Substitutions in a minibinder against bacterial Lipase 2

The starting design is a helical minibinder of 65 residues: MKLVDKFESMSKEKQQEHLEYFKKYEPVPVIQNFSYFLKKFGLESDDKEDYIDLFVLLSELLKKQ

Its target is bacterial Lipase 2: MAMTPRTRAVVEAATAAFPKLGTEVLDAAEARRQLAARPPAPIDPIPVGAVHDSIVSAPHGADIPVRIYTPRGGTEPLPVVMFCHGGGFVICSLDSHDQFCRTMSNESGALVVSVDYRRAPEHRFPAAAQDAYAVLCWIGAAVAQYGGDPSRIAVAGDSAGGNLAAVSALMARDLGGPAVTAQLLMYPMLDPTRAGASYRDNAQGYFVTDDHLRWYWEQYLGDADGTDPYAAPLLADPAGLPPAHIATAEYDPLRDEGEAYGAHLAAAGVPVDVHRYEGMFHGFMTMGDVLPETATANETAFAALRRAFAGDERSTP

Co-folded model of the target and the binder:
Amino acid sequence: MAMTPRTRAVVEAATAAFPKLGTEVLDAAEARRQLAARPPAPIDPIPVGAVHDSIVSAPHGADIPVRIYTPRGGTEPLPVVMFCHGGGFVICSLDSHDQFCRTMSNESGALVVSVDYRRAPEHRFPAAAQDAYAVLCWIGAAVAQYGGDPSRIAVAGDSAGGNLAAVSALMARDLGGPAVTAQLLMYPMLDPTRAGASYRDNAQGYFVTDDHLRWYWEQYLGDADGTDPYAAPLLADPAGLPPAHIATAEYDPLRDEGEAYGAHLAAAGVPVDVHRYEGMFHGFMTMGDVLPETATANETAFAALRRAFAGDERSTP
Amino acid sequence: MKLVDKFESMSKEKQQEHLEYFKKYEPVPVIQNFSYFLKKFGLESDDKEDYIDLFVLLSELLKKQ
Repeated sequence: MAMTPRTRAVVEAATAAFPKLGTEVLDAAEARRQLAARPPAPIDPIPVGAVHDSIVSAPHGADIPVRIYTPRGGTEPLPVVMFCHGGGFVICSLDSHDQFCRTMSNESGALVVSVDYRRAPEHRFPAAAQDAYAVLCWIGAAVAQYGGDPSRIAVAGDSAGGNLAAVSALMARDLGGPAVTAQLLMYPMLDPTRAGASYRDNAQGYFVTDDHLRWYWEQYLGDADGTDPYAAPLLADPAGLPPAHIATAEYDPLRDEGEAYGAHLAAAGVPVDVHRYEGMFHGFMTMGDVLPETATANETAFAALRRAFAGDERSTP
Repeated sequence: MKLVDKFESMSKEKQQEHLEYFKKYEPVPVIQNFSYFLKKFGLESDDKEDYIDLFVLLSELLKKQ
């Protein structure tokens, strides 16, 4: 039940580094300024086969930057992962998740397309969802020129990026977009009502707080209807969605809604594998690279992607 | 030799240089990439717990400043 002292130390350091969103910091630009107040560390990038920056011109007028990672090794055509970064729809970037995307590309053997979607509140719901879906459609139409296989596309994301990944799968089903082979959802944001018990049980003290999540949803939704399934995939009809791997953390306000989405998918006959990581906190899969649980969770997630791309839809532990 | 032992065997001047370098940069990327960050100081280990123990020590030392 109790978090270990070592894990608590990582949580405390992350908390100290992070603005108190929704209580002390109410302006998104100020939040971003505080996060960028110091220079970036000179950390050597994990080697990959290639990195290519490009721009996707969406039919609705947005120019969406993407970063395309080719794995070390593998044989073209490569399976493709569209990756949406977390950060509550408000913060983070291609750069904040660059090392994770490099690891994902190498370990899954996939071409990874990381999406620089428009962020809130400058561009509220549905802007980020439209951008992610436009990139997904671009992958279906154009990724072969980068050595990708448009018949094997997964969507992936952490936190708010997990929302955008889930919504992209919904949009692909509803709008006749590319076939999606699998979803990888890491502690996804799925329900703006924040109804789950873990919001109360894990509200404070575990890095990301209920106050942070309330503020993120306020920035993203503004006056929009929070029951729209493209904002709240937990409320969508899940029939016909692709198989999903969902990771949750025990000490996360989002824990219960991630697991509820897994149950929602399973009830509709969608293959789903849900892993609760005991003792872990929101963000652990892209934070605290020295935690043994991070390595285990990432290996499990990337193995699920490899199995999906190989045509084995069952998760085997 | 554990990473904590290597750090503690350094002179106080060298220890302070590491602390100043650790706090100079954007903290979230340093936390996310701690093992890669430490490689620039020649601090590597095959044991993840060595990295966590050093992270805890550095965090505690920074609180005291």

The binder's loop residues Y25 and E26 lie along the lipase's proline-rich P39 to P42 stretch. Its third helix spans the target loops around I43 and D289, while its fourth rests against the target helix bearing R6, V10 and A13. All structures and binding outcomes here are computed rather than measured.

1. What happens with Y25->W in the binder's loop and F55->I in its fourth helix? The predicted effect is strongly negative. Y25 lies against target P39 through P42, and F55 covers target V10 and A13. The variant cannot be placed reliably, but a larger ring or a shorter, branched side chain may fit these nonpolar surfaces poorly.

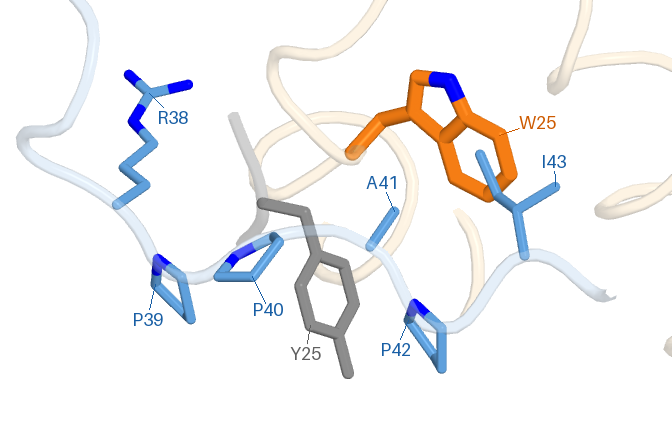
Y25->W overlaid on the earlier pose near target R38 to I43, with the old side chain gray, the new one orange and target residues blue. The close-ups each come from a single predicted structure, whose polar contacts are dashed; the text follows the consensus of the predictions, so the two can differ.

2. How do two aromatics fare, E26->F in the loop and I31->Y in the third helix? They score below the start, with no dependable placement. E26 pairs backbones with target P39, while I31 touches target A13 and M287, where tyrosine may be too bulky.

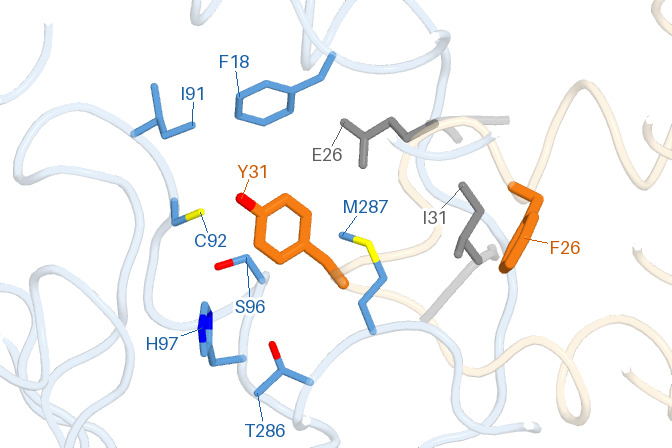
I31->Y and E26->F overlaid on the earlier pose, near target F18, T286 and M287.

3. What about E26->N with Q32->I in the third helix? The pair is expected to reduce affinity. Asparagine shortens and neutralizes the side chain beside target P40, and isoleucine cannot reproduce Q32's hydrogen bond to the backbone of target T286. The new contacts are uncertain.

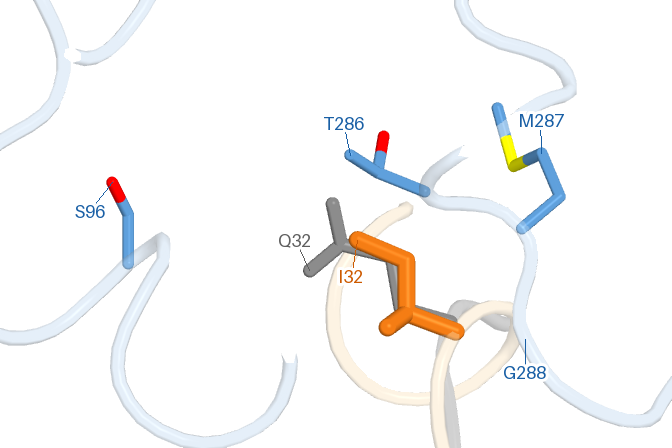
Q32->I beside target S96, T286, M287 and G288.

4. Suppose E26->N comes with Y25->R instead? By the model, this variant is less likely to bind than the start. Its position is unresolved, though arginine plausibly matches the target's prolines less well than a flat aromatic ring does.

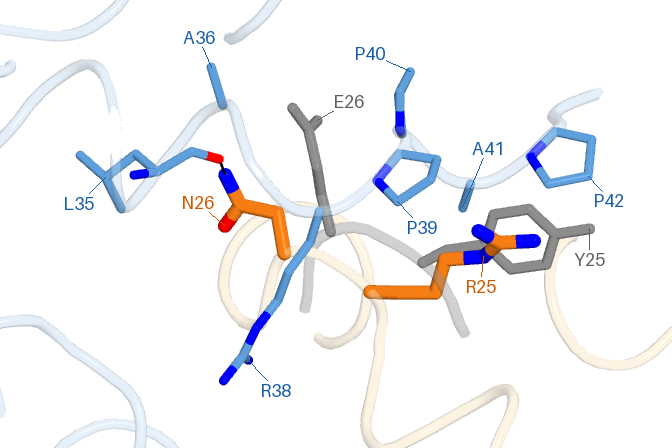
Y25->R and E26->N beside target R38 to P42.

5. What do I31->Q and F34->K do in the third helix? They score far below the start. I31 meets target A13 and M287, and F34 leans on target V290. Polar replacements probably suit these hydrophobic partners poorly, although no trustworthy pose confirms it.

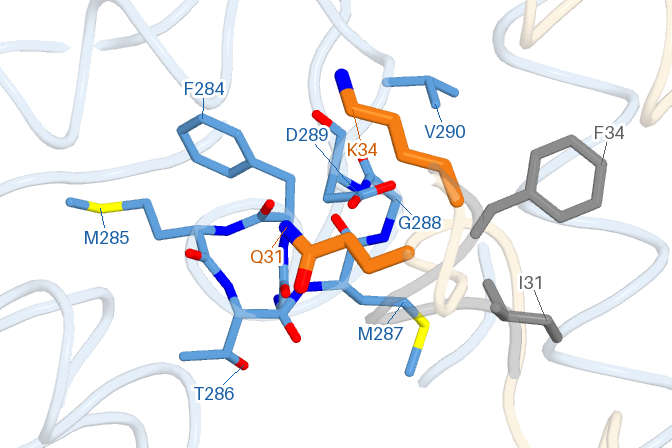
I31->Q and F34->K overlaid on the earlier pose, near target G283 to V290.

6. And two leucines in the fourth helix, K48->L and F55->L? These are expected to reduce affinity sharply, and the binder's placement is unclear. Leucine offers neither K48's hydrogen bond to the backbone of target D289 nor F55's broad face over target V10 and A13. Either loss could matter.

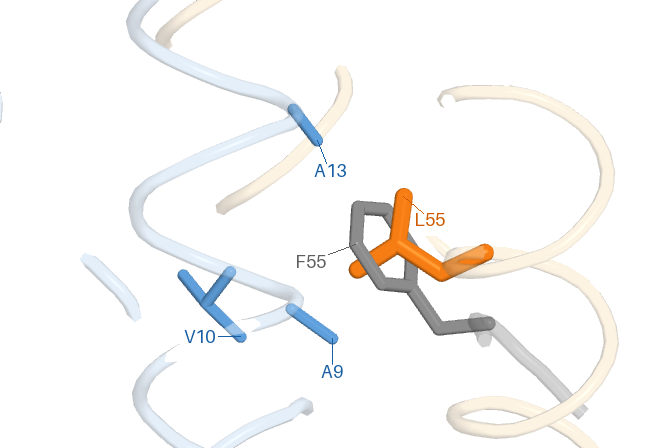
F55->L beside target A9, V10 and A13.

7. Where do F34->Q and Y36->W, both in the third helix, leave the design? It scores below the start, without a settled pose. Glutamine may give up F34's nonpolar contact with target V290, while tryptophan adds bulk where Y36 meets target I46.

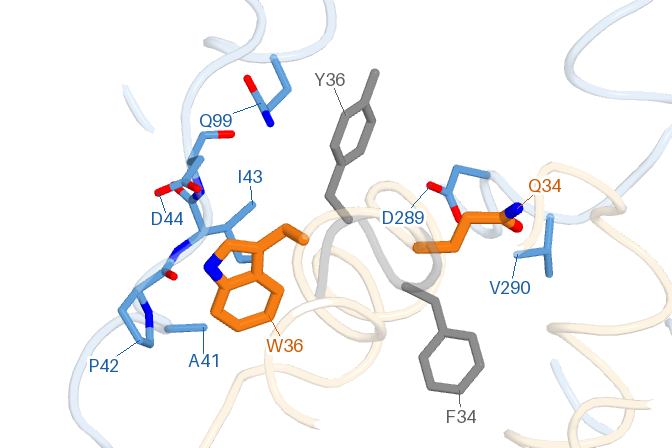
Y36->W and F34->Q overlaid on the earlier pose, near target I43, D289 and V290.

8. What follows from Y25->E with K40->R in the third helix? The predicted effect is large and negative. Glutamate replaces the ring lying along the target's prolines with a charge. Arginine could in principle keep K40's salt bridge to target D44, but the new arrangement is too uncertain to tell.

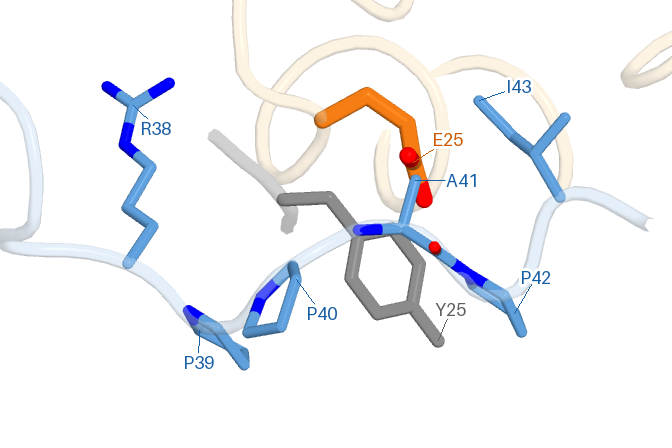
Y25->E overlaid on the earlier pose, near target R38 to I43.

9. How about Y36->A with S59->I in the fourth helix? This scores above the start and becomes the best design so far. Alanine gives up tyrosine's contact with target I46, while isoleucine settles against target A13, which serine only grazes. The added nonpolar contact may explain the gain, but neither substitution is tested alone.

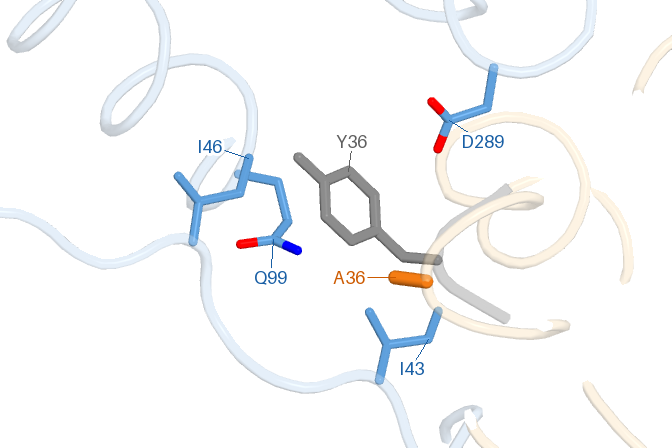
Y36->A among target I43, I46, Q99 and D289.

10. What comes of adding Y21->M in the second helix and P29->S in the third? The predicted effect is positive, and both are kept. Position 21 stays clear of steady target contact. Where proline merely brushes target I43, serine meets target P40 and hydrogen bonds to the backbone of target A41, plausibly securing that loop. Binder V28 also reaches target F207.

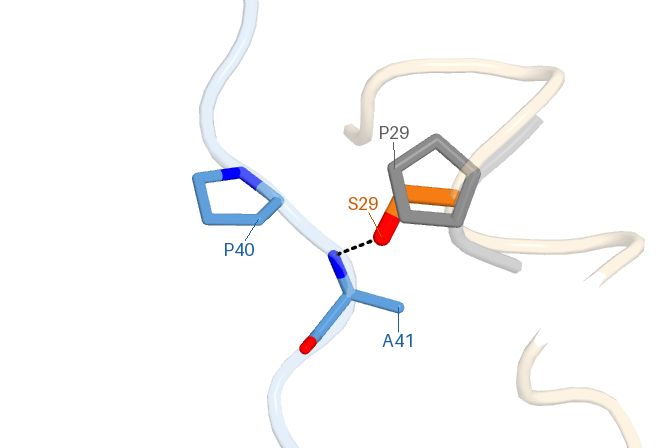
P29->S beside target P40 and A41.

11. What if K24->W in the second helix accompanies E26->I? The variant scores far below the best design so far. Tryptophan gains contact with target P39, but position 26 loses its backbone hydrogen bond to that residue and most contact with target R38. Branched isoleucine may disturb the loop's shape.

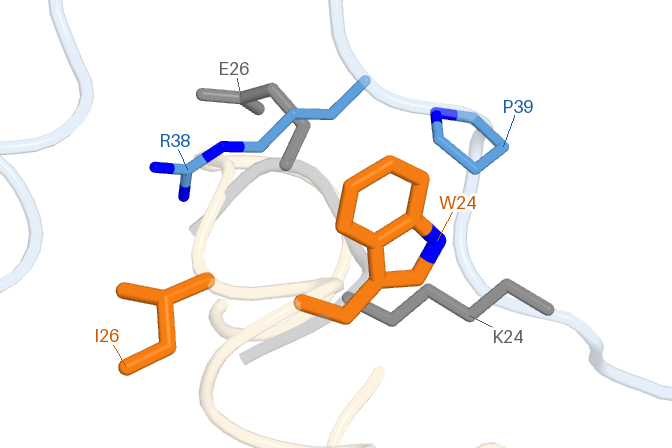
E26->I and K24->W near target R38 and P39, with the old binder overlaid on the new pose.

12. How does the design take N33->D in the third helix and D53->Q in the fourth? It is much less likely to bind, by the model. D33 gains a hydrogen bond to target Q99 but brings negative charge near target D289, and Q53 loses the salt bridge to target R6. Both electrostatic changes could contribute.

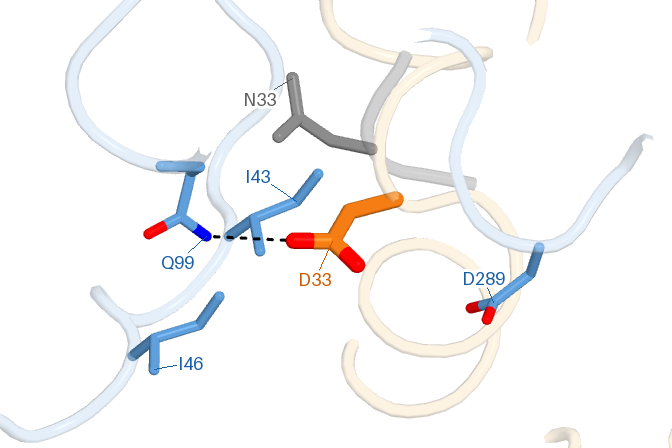
N33->D among target I43, I46, Q99 and D289.

13. And E26->Q with N33->I? The pair scores far below the best design so far. E26 lies against target R38 and P39, and N33 against target I43. Removing a negative charge beside arginine may be costly, but without a reliable pose the cause stays open.

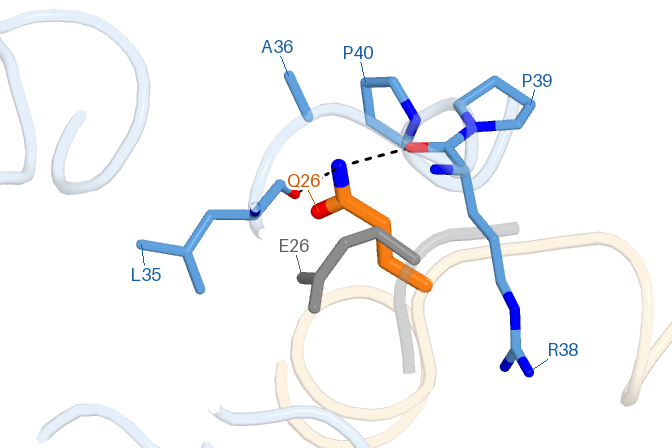
E26->Q beside target R38, P39 and P40.

14. What does S35->K, in the third helix, do alone? It is expected to enhance affinity and is carried forward. Serine's hydrogen bond to target D289 gives way to backbone hydrogen bonds from binder K35 and A36. Lysine's positive charge may also suit this acidic neighbor, although no salt bridge appears.

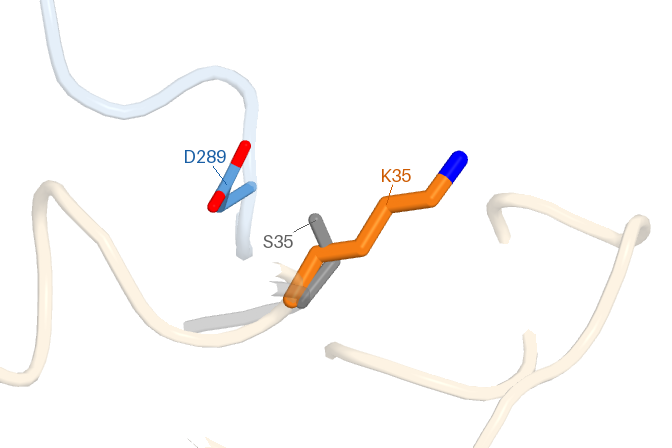
S35->K beside target D289.

15. What about Q32->I by itself? Predicted affinity is about unchanged, and glutamine stays. Isoleucine loses the hydrogen bond to target T286 and only skims that loop, suggesting that the bond contributes little in this design.

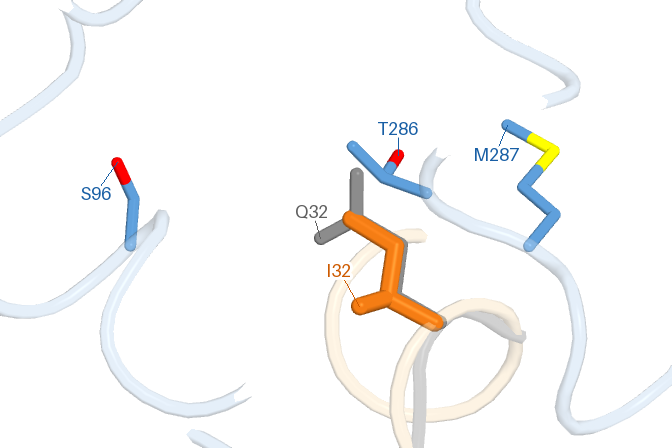
Q32->I beside target S96, T286 and M287.

16. How do K48->A and Y51->R fare in the fourth helix? They score above the best design so far, and both are kept. Alanine still touches target P292 but leaves target A295. Where tyrosine hardly reaches the lipase, arginine hydrogen bonds to the backbone of target G288 and D289. Its long, hydrogen-donating side chain probably suits those carbonyls, though the pair shares the credit.

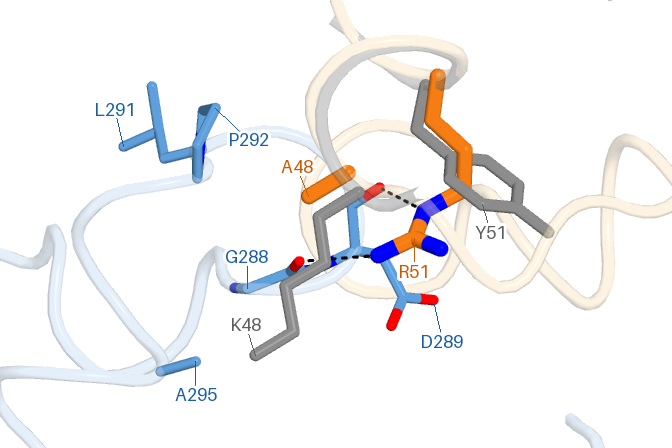
K48->A and Y51->R near target G288, D289, P292 and A295.

17. What results from P27->E in the third helix and E49->Q in the fourth? They are expected to reduce affinity greatly. Position 27 keeps target A17 but trades target R38 for A13, and Q49 loses the salt bridge to target R6. That lost charge pair, or the loss of proline's rigidity, may be responsible.

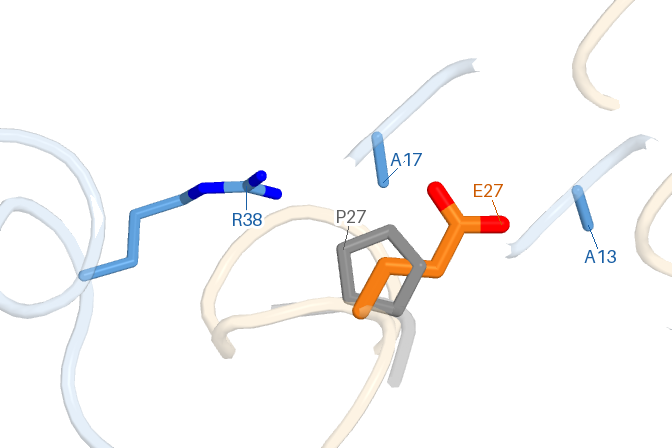
P27->E beside target A13, A17 and R38.

The best design overall comes from trial 16 and scores far above the start, with a confidently predicted interface. It carries Y21->M, P29->S, S35->K, Y36->A, K48->A, Y51->R and S59->I: MKLVDKFESMSKEKQQEHLEMFKKYEPVSVIQNFKAFLKKFGLESDDAEDRIDLFVLLIELLKKQ

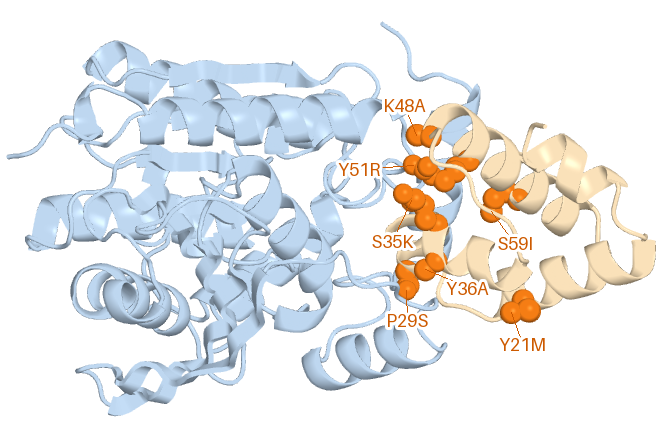
The final complex, with the target pale blue, the binder pale orange and the substituted side chains as orange spheres.

What, then, does this lipase want from a binder? Along its proline-rich loop, the predictions favor an aromatic binder Y25, backbone pairing through E26 and a small, polar S29. Over target V10, A13, M287 and V290, they favor the binder's hydrophobic I31, F34, F55 and I59. Around target D289 they favor positively charged residues, binder K35 and R51, and at target R6 acidic partners, binder E49 and D53. Binder position 36 can be small, and position 32 tolerates isoleucine.

The predictions disfavor designs that replace binder Y25 or E26, make the hydrophobic contacts polar, shrink binder F55, put an acid near target D289 or neutralize a partner of target R6. Each of those warnings comes from paired substitutions, so the share belonging to any single position remains an inference.